A nanobody against a DUF3895 domain-containing protein

The surface we are looking at is made of helices and the loops beside them, with negatively charged glutamates scattered among hydrophobic and small polar side chains. It belongs to a DUF3895 domain-containing protein from Bacillaceae, and the binder that covers it is a nanobody of 123 residues. All the structures and outcomes that follow are predictions from a structural model, plausible but not verified by experiment.

Here is the target: MGQISFEDLFAEQAKEKRESTPTPLYKEILALIESEISSALEICECLIESGQVSNERYSSNKPKAYPKICSLLDEMVQQGNVIFIADKNKKDRIYRLNKK

And here is the starting binder: QVQLQESGGGLVQAGGSLRLTCALSERRLIRLVLGWFRQPPGKEREFVASLAGYSGRTHYTDSVKGRFTISRDNAENTLYLQMNSLKTEDTAVYYCAAVRIERYRNEDDFEYWGQGTQVTVSS

Folding the sequences together gives this model.
């Protein structure tokens, strides 16, 4: 059983706003941000390596999951949990934990 | 740049155990795929084991499976290789290695290397 039950605070905020965001993936992305992994591409590679998202890629070798991961990160920004920093060379979006 | 430093090598009798330690300068091991390699006398360096820093997933070459265990301590930025039931053919210089997860495809992609530590298994 791969249920994560000890970090439900963020999931309650997401449930209040909408039901479209998967709780386990959302929690994993937040945990990676909390561990100071700021690159959306690095987050994608971690999730691919762990089997949580598909390893499908564009011809450029960029993960096809990248837009979905960025969408989840931007949702976290709208909720005030994460800050968008930059889109490095328009190829890698950078985020940080919102400590306020 | 990730810096790596091995320790724990030495002389041990066949059937014995030894634990190798690798200190890393990168404090976020989850960003890395970590590995151990060895170079037996007169042979090319060969893959021993790998560990994905994020998932903890491990892989071993067949000759060490069941005898060696790769592990890490994220708080101490340390990689380990526990070697049990040692054989004379395990005699080699052992290297720890690392690569960033976004550059990893297979064992040929390891980018950062330690200096090596000698393990000698006597009969």
């Amino acid at each position: 059983m791969g249920q994560i039950s000890f970090e439900d605070l963020f999931a309650e905020q997401a449930k209040e706003k909408r039901e479209s965001t998967p709780t386990p993936l959302y929690k994993e992305i937040l945990a990676l941000i909390e561990s100071e992994i700021s690159s959306a591409l690095e987050i994608c590679e971690c999730l691919i390596e762990s089997g949580q998202v598909s390893n499908e890629r564009y011809s450029s070798n960029k993960p096809k999951a990248y837009p979905k991961i960025c969408s989840l990160l931007d949702e976290m920004v709208q909720q005030g949990n994460v800050i968008f920093i930059a889109d490095k060379n328009k190829k890698d979006r950078i985020y940080r934990l919102n400590k306020k | 740049q990730v810096q790596l430093q091995e320790s724990g090598g030495g002389l041990v009798q066949a059937g014995g155990s030894l634990r190798l330690t690798c200190a890393l300068s990168e404090r976020r091991l989850i960003r890395l795929v970590l590995g151990w390699f060895r170079q037996p006398p007169g042979k090319e360096r060969e893959f021993v084991a790998s560990l994905a820093g994020y998932s903890g997933r491990t892989h071993y070459t067949d000759s060490v499976k069941g005898r060696f265990t790769i592990s890490r301590d994220n708080a101490e930025n340390t990689l380990y290789l526990q070697m049990n039931s040692l054989k004379t053919e395990d005699t080699a210089v052992y290297y720890c290695a690392a690569v960033r997860i976004e550059r990893y495809r297979n064992e040929d992609d390891f980018e950062y290397w330690g200096q090596g530590t000698q393990v000698t298994v006597s009969s």

We number straight along each chain, without an antibody numbering scheme. The binder's CDR1 loop lies against the target's E36, I37 and E42. CDR2 covers the region around the target's E49 and S50, and CDR3 sits on the helix at E45 and C46. Each step makes one swap in the running best, which at first is the starting binder.

We begin in CDR2 with Y54→L. Put simply, the swap is predicted to make this binder stick to the target less tightly. The tyrosine rests against the target's L32, C46 and S50 and forms hydrogen bonds with E28 and Q52. With leucine, the model cannot place the binder reliably. Leucine is hydrophobic too, but it has neither the ring nor the hydroxyl, and either loss could matter.

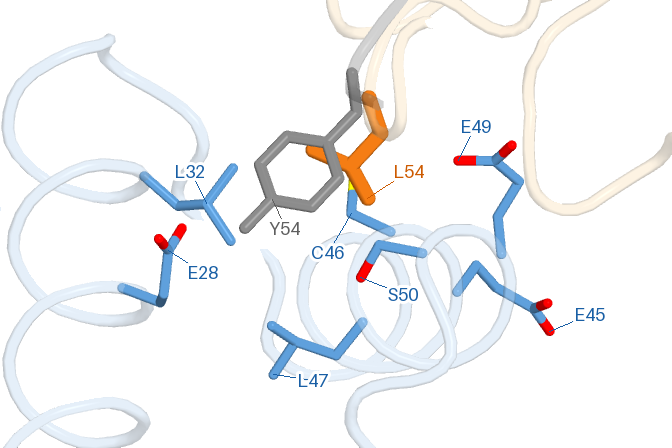
Y54→L is laid onto the earlier design's pose near the target's E28, L32, C46 and S50, with the old side chain gray, the new one orange and target residues blue. Each close-up shows one of several predicted models, with close polar atoms joined by dashes; the discussion ignores those that don't recur across predictions.

Within the binder's CDR3, the R105→K swap leaves the predicted affinity about where it was. The arginine sits close to a like charge, the target's R57, while the lysine makes no lasting contact. That apparent repulsion seems to cost little, and we keep R105.

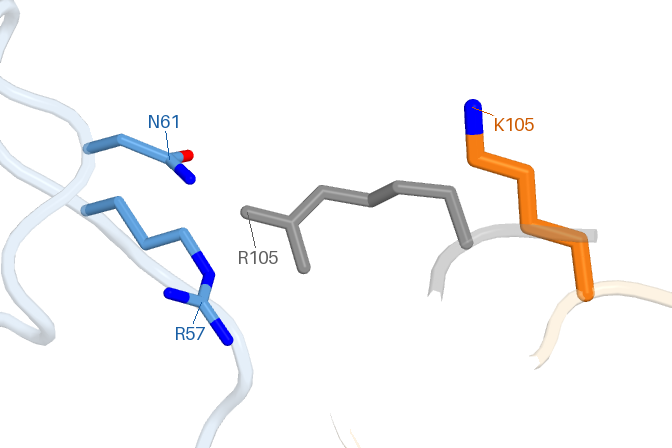
R105→K is shown with the target's R57 and N61.

Next comes the binder carrying Y54→V, which is predicted to underperform the running best in binding the target. No trustworthy bound arrangement emerges. Valine is short and branched, so it probably cannot span the target's L32, C46 and S50 as the ring does, and its side chain offers no hydrogen bond to E28 or Q52.

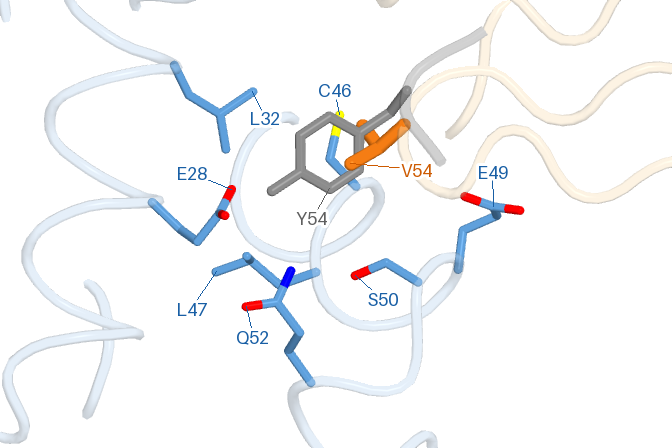
Y54→V is laid onto the earlier design's pose among the target's E28, L32, C46, S50 and Q52.

With R31→G in place in CDR1, modelled binding is weaker than for the running best. The arginine lies along the target's I37 and forms a salt bridge with E42. Glycine removes the whole side chain, and the binder's position becomes uncertain. The lost contacts may be responsible, as may the extra flexibility that glycine gives a loop.

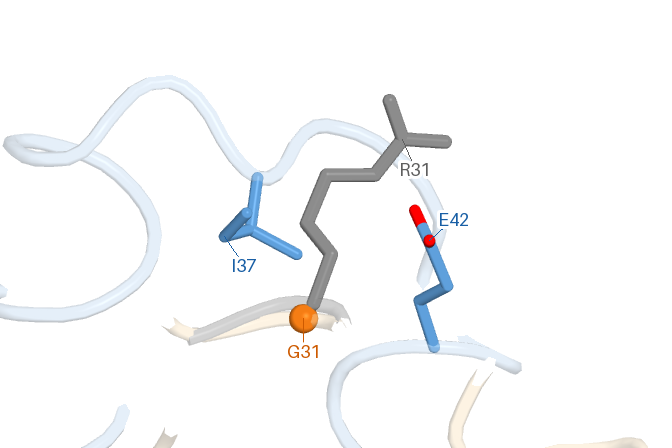
R31→G is laid onto the earlier design's pose beside the target's I37 and E42.

It is R28→T that we evaluate now, and the result is expected to bind about as tightly as the running best. This CDR1 arginine leans on the target's E36 and I37 and donates a hydrogen bond to the E36 backbone. Threonine only grazes S35 and I37, so those arginine contacts appear dispensable here. With nothing gained, R28 stays.

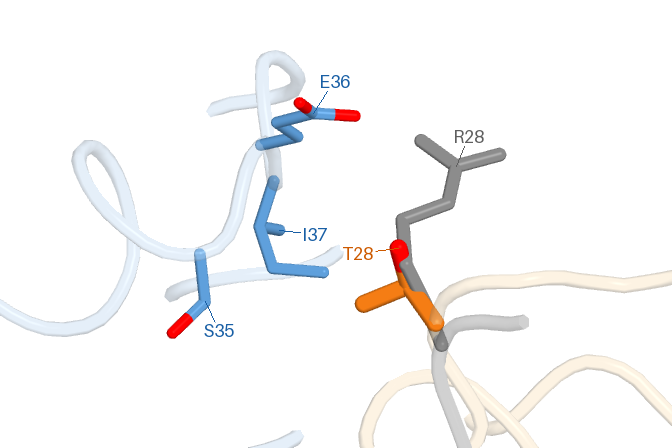
R28→T is shown beside the target's S35, E36 and I37.

Also in CDR1 is I30→Y, which, put simply, loosens the binder's predicted hold on the target. Isoleucine makes a hydrophobic contact with the target's I37, whereas the tyrosine variant finds no convincing placement. A long aromatic side chain with a polar tip may be too much for this spot.

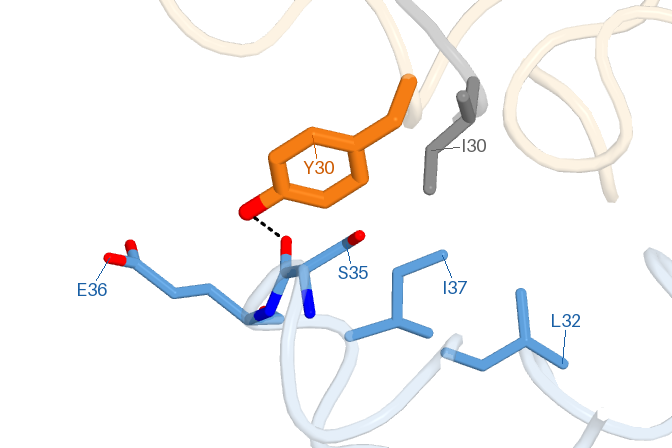
I30→Y is shown with the target's L32, S35, E36 and I37.

Within CDR2, the Y54→F swap decreases the binder's computed affinity, and the model is unsure how the two proteins meet. Phenylalanine keeps the ring and lacks only the hydroxyl, which suggests that the hydrogen bonds to the target's E28 and Q52 matter. That reading also fits leucine and valine, since neither side chain can make them.

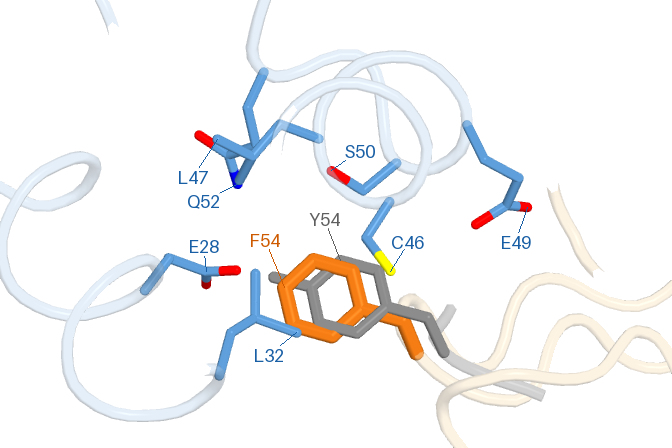
Y54→F is shown among the target's E28, L32, C46, S50 and Q52.

Now take the binder carrying I30→L, which outperforms the running best in predicted binding. Leucine touches the target's I37 just as isoleucine does, and nearby the binder's R28 loses its hydrogen bond to the backbone of the target's E36. The contacts do not explain the gain, though moving the side chain's branch away from the backbone may suit the loop. We carry L30 forward.

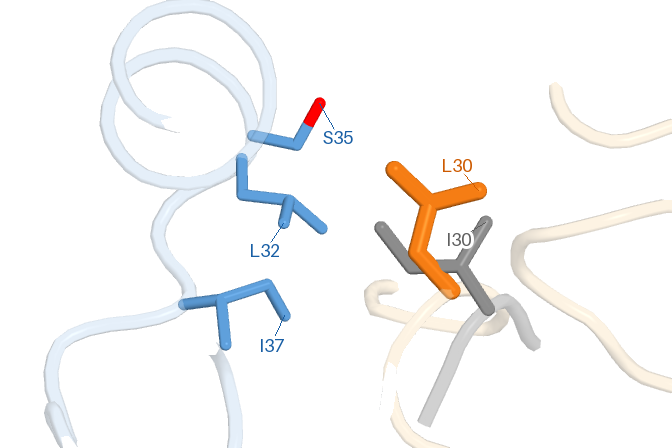
I30→L is shown with the target's L32, S35 and I37.

With S55→R in place in CDR2, binding is predicted to be far weaker than for the new running best. Serine forms a hydrogen bond with the target's E49 and nestles against S50. The arginine variant cannot be positioned with any certainty. A positive charge might seem a natural partner for this acidic surface, but there is probably too little room for so long a side chain.

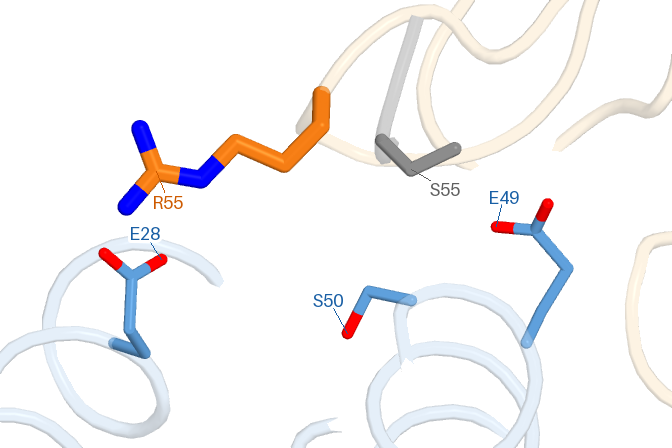
S55→R is laid onto the earlier design's pose near the target's E28, E49 and S50.

The swap under evaluation now is R100→N in CDR3, and it gives a far looser predicted binder than the running best. The arginine has no stable contact with the target and the variant has no dependable bound structure, so contacts cannot tell us why. Perhaps R100 supports the loop's shape, or offsets the negative charge of the binder's E102 against an acidic surface.

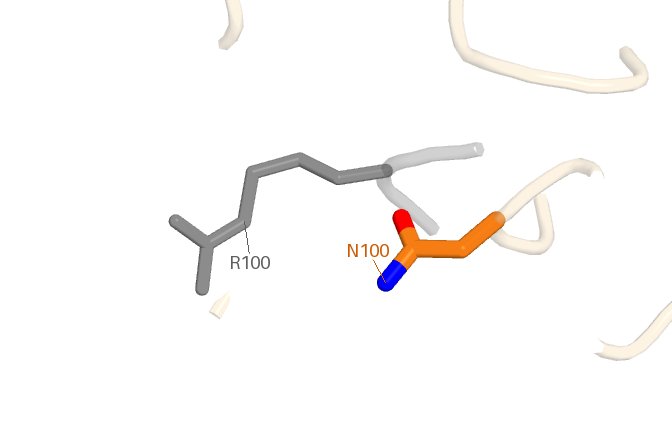
R100→N is shown with no target residue close enough to be drawn.

Further along CDR3 comes E102→L. In plain terms, the binder is predicted to stick far more tightly. The glutamate touches the target's E45 and sits close to the like charge of E42. Leucine instead settles against L41 and E42. The likely benefit is twofold: a repulsion disappears, and a hydrophobic side chain finds a hydrophobic neighbor. L102 joins L30 in the running best.

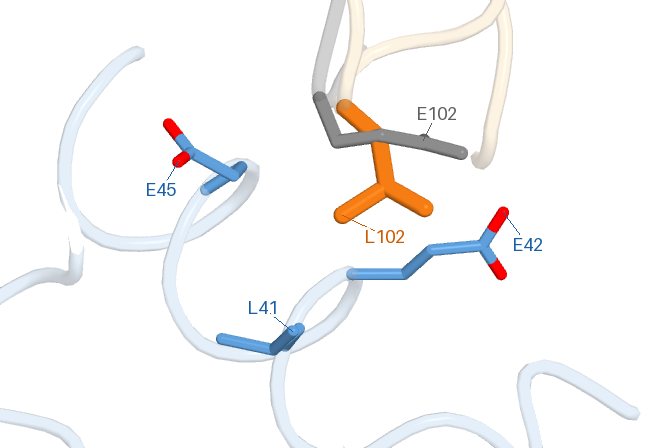
E102→L is shown with the target's L41, E42 and E45.

Within the same loop, I101→T sharply decreases the predicted affinity. Isoleucine lies across the target's helix, touching E42, E45, C46 and E49, and with threonine the model loses a clear placement. Remember that a glutamate has a hydrocarbon stem beneath its charge. Those stems and C46 probably form a nonpolar seat that the smaller, more polar threonine fills poorly.

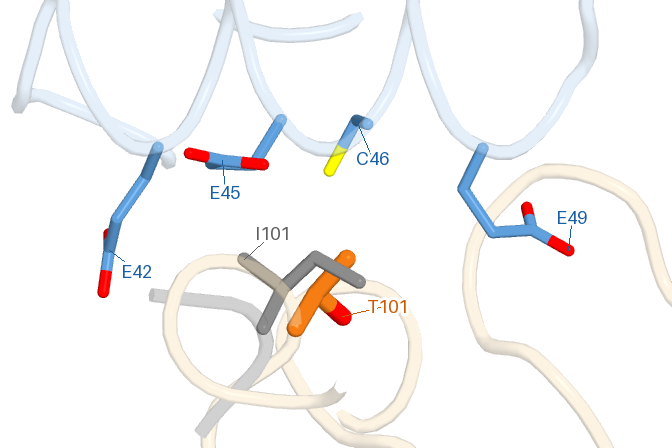
I101→T is laid onto the earlier design's pose against the target's E42, E45, C46 and E49.

Consider the binder carrying R31→H, which falls short of the running best in modelled binding. Histidine still touches the target's I37 and E42, but the arginine's salt bridge with E42 is gone. Histidine is shorter and mostly uncharged at neutral pH, so the cost plausibly comes from losing that charge pair with nothing to replace it.

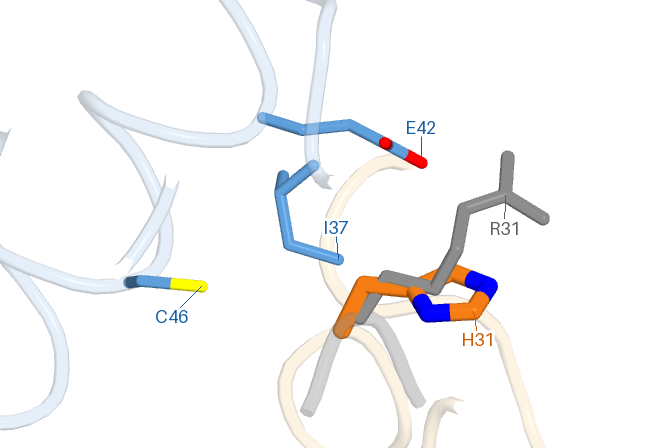
R31→H is shown with the target's I37, E42 and C46.

With R100→N in place again, this time alongside L102, predicted binding is stronger than for the running best. Where arginine has no steady partner, asparagine forms a hydrogen bond with the target's E42, and the binder's L30 also reaches the target's L32. The only sequence difference from the earlier attempt is at position 102. One reading is that once E102 is gone, the loop no longer needs a balancing positive charge and can approach E42. We carry N100 forward.

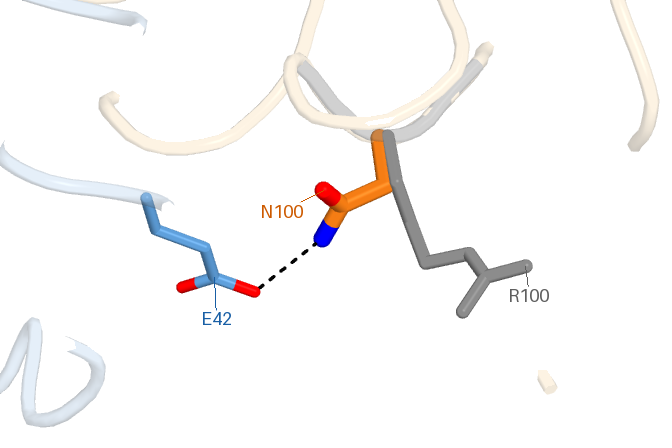
R100→N is shown beside the target's E42.

It is I101→Q that we examine next, and the resulting binder is computed to be far looser than the running best. Isoleucine's fit against the target's E42, E45, C46 and E49 gives way to an uncertain complex. Glutamine has more reach than threonine, but its flexible chain and polar amide seem no better matched to this seat.

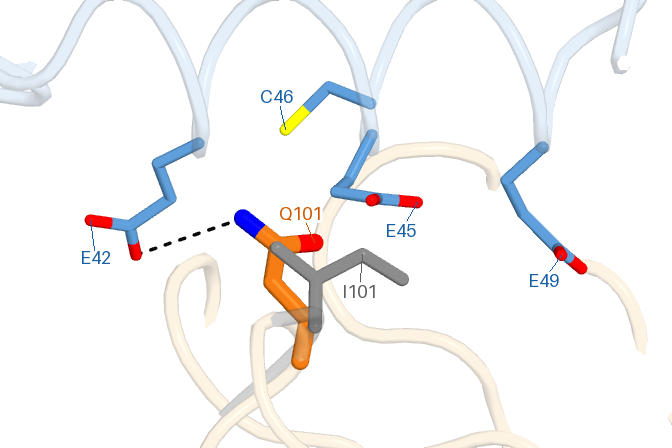
I101→Q is shown with the target's E42, E45, C46 and E49.

Back in CDR1, L30→P is expected, quite simply, to leave the binder sticking much as before. Leucine by now touches the target's L32, S35 and I37, while proline keeps only I37. The wider contact apparently adds little, and a compact nonpolar residue can serve. The running best keeps L30.

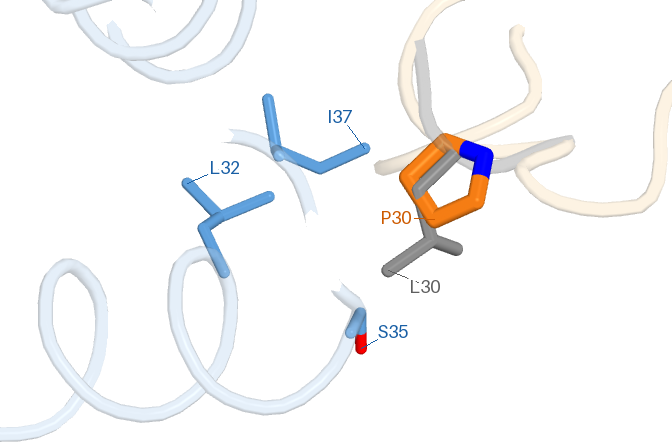
L30→P is shown with the target's L32, S35 and I37.

Within that loop, the R31→V swap makes no appreciable difference to predicted affinity. Valine stays in touch with the target's I37 and E42 but cannot form a salt bridge, and the binder's R28 now pairs with E42 instead. Meanwhile the binder's R27 loses its salt bridge to the target's E36, R28 comes away from E36, and L30 leaves the target's L32. The substitute charge pair may explain why valine is tolerated where histidine and glycine are not, although those swaps were made in earlier designs. We keep R31.

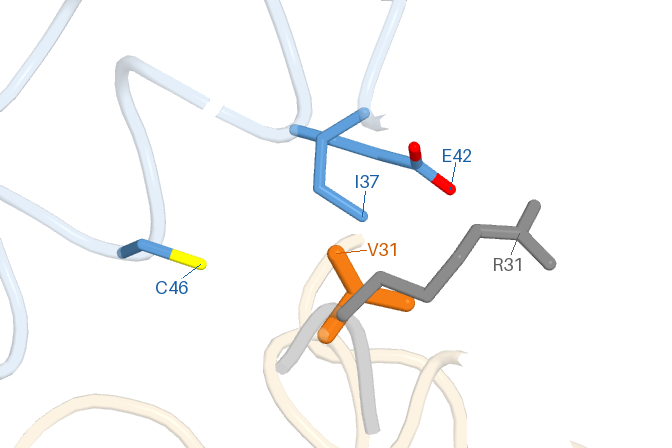
R31→V is shown with the target's I37, E42 and C46.

We turn to the binder carrying I101→L, which is predicted to underperform the running best by a wide margin. Leucine keeps the contacts with the target's E45, C46 and E49 but loses E42, while the binder's L102 gains a contact with E45. That modest shift only partly accounts for so large a drop. Since leucine matches isoleucine in size and hydrophobicity, the exact shape seems to count.

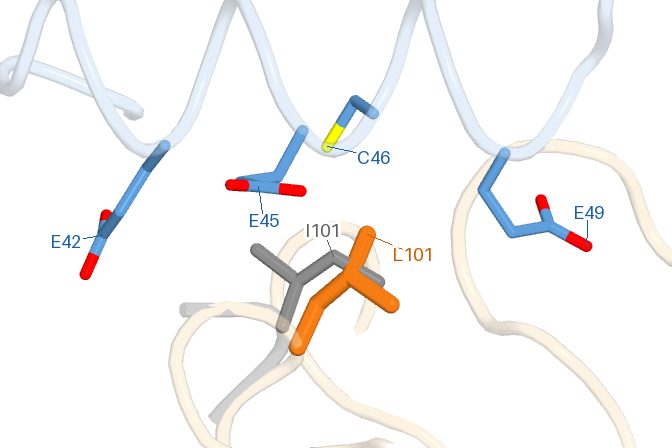
I101→L is shown with the target's E42, E45, C46 and E49.

The best design overall carries I30→L, E102→L and R100→N. Its interface is modelled with confidence, and it is predicted to bind far better than the starting binder.

Here is its sequence: QVQLQESGGGLVQAGGSLRLTCALSERRLLRLVLGWFRQPPGKEREFVASLAGYSGRTHYTDSVKGRFTISRDNAENTLYLQMNSLKTEDTAVYYCAAVNILRYRNEDDFEYWGQGTQVTVSS

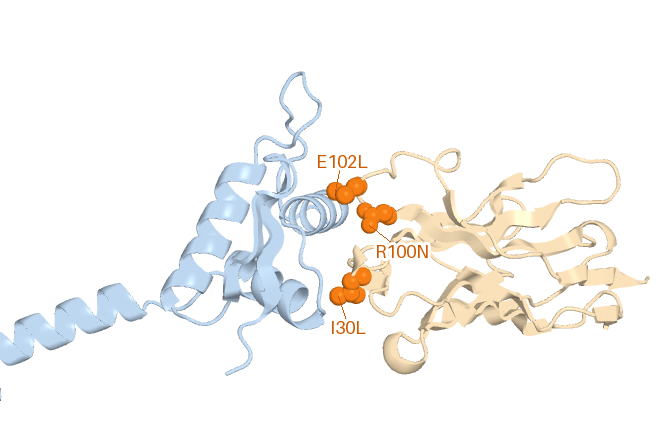
The whole final complex has the target in pale blue and the binder in pale orange, with side chains that differ from the start as orange spheres.

So what does this target want from a binder? The predictions favor an interface anchored by the binder's Y54 and I101. Position 54 wants both a ring to cover the target's L32, C46, L47 and S50 and a hydroxyl for E28 and Q52. Position 101 wants isoleucine's particular shape between C46 and the surrounding glutamates, and even leucine is a poor substitute.

Around those anchors, the predictions favor a small polar residue at binder position 55, facing the target's E49, and leucine or proline at position 30, against the target's I37. They favor leucine at 102 beside the target's L41 and, with that leucine present, asparagine at 100. They also appear to favor a CDR1 arginine paired with the target's E42, whether it comes from position 31 or 28. The binder's R28 and R105 each tolerate a swap, while its A52 and R57, which meet the target's E49, remain untested.

The things to avoid, on these predictions, are a negative charge at binder position 102, bulky side chains at 30 and 55, glycine or histidine at 31, and any of the replacements tried at 54 and 101. And as position 100 teaches us, a swap that is disfavored in one design may be favored once its neighbors change.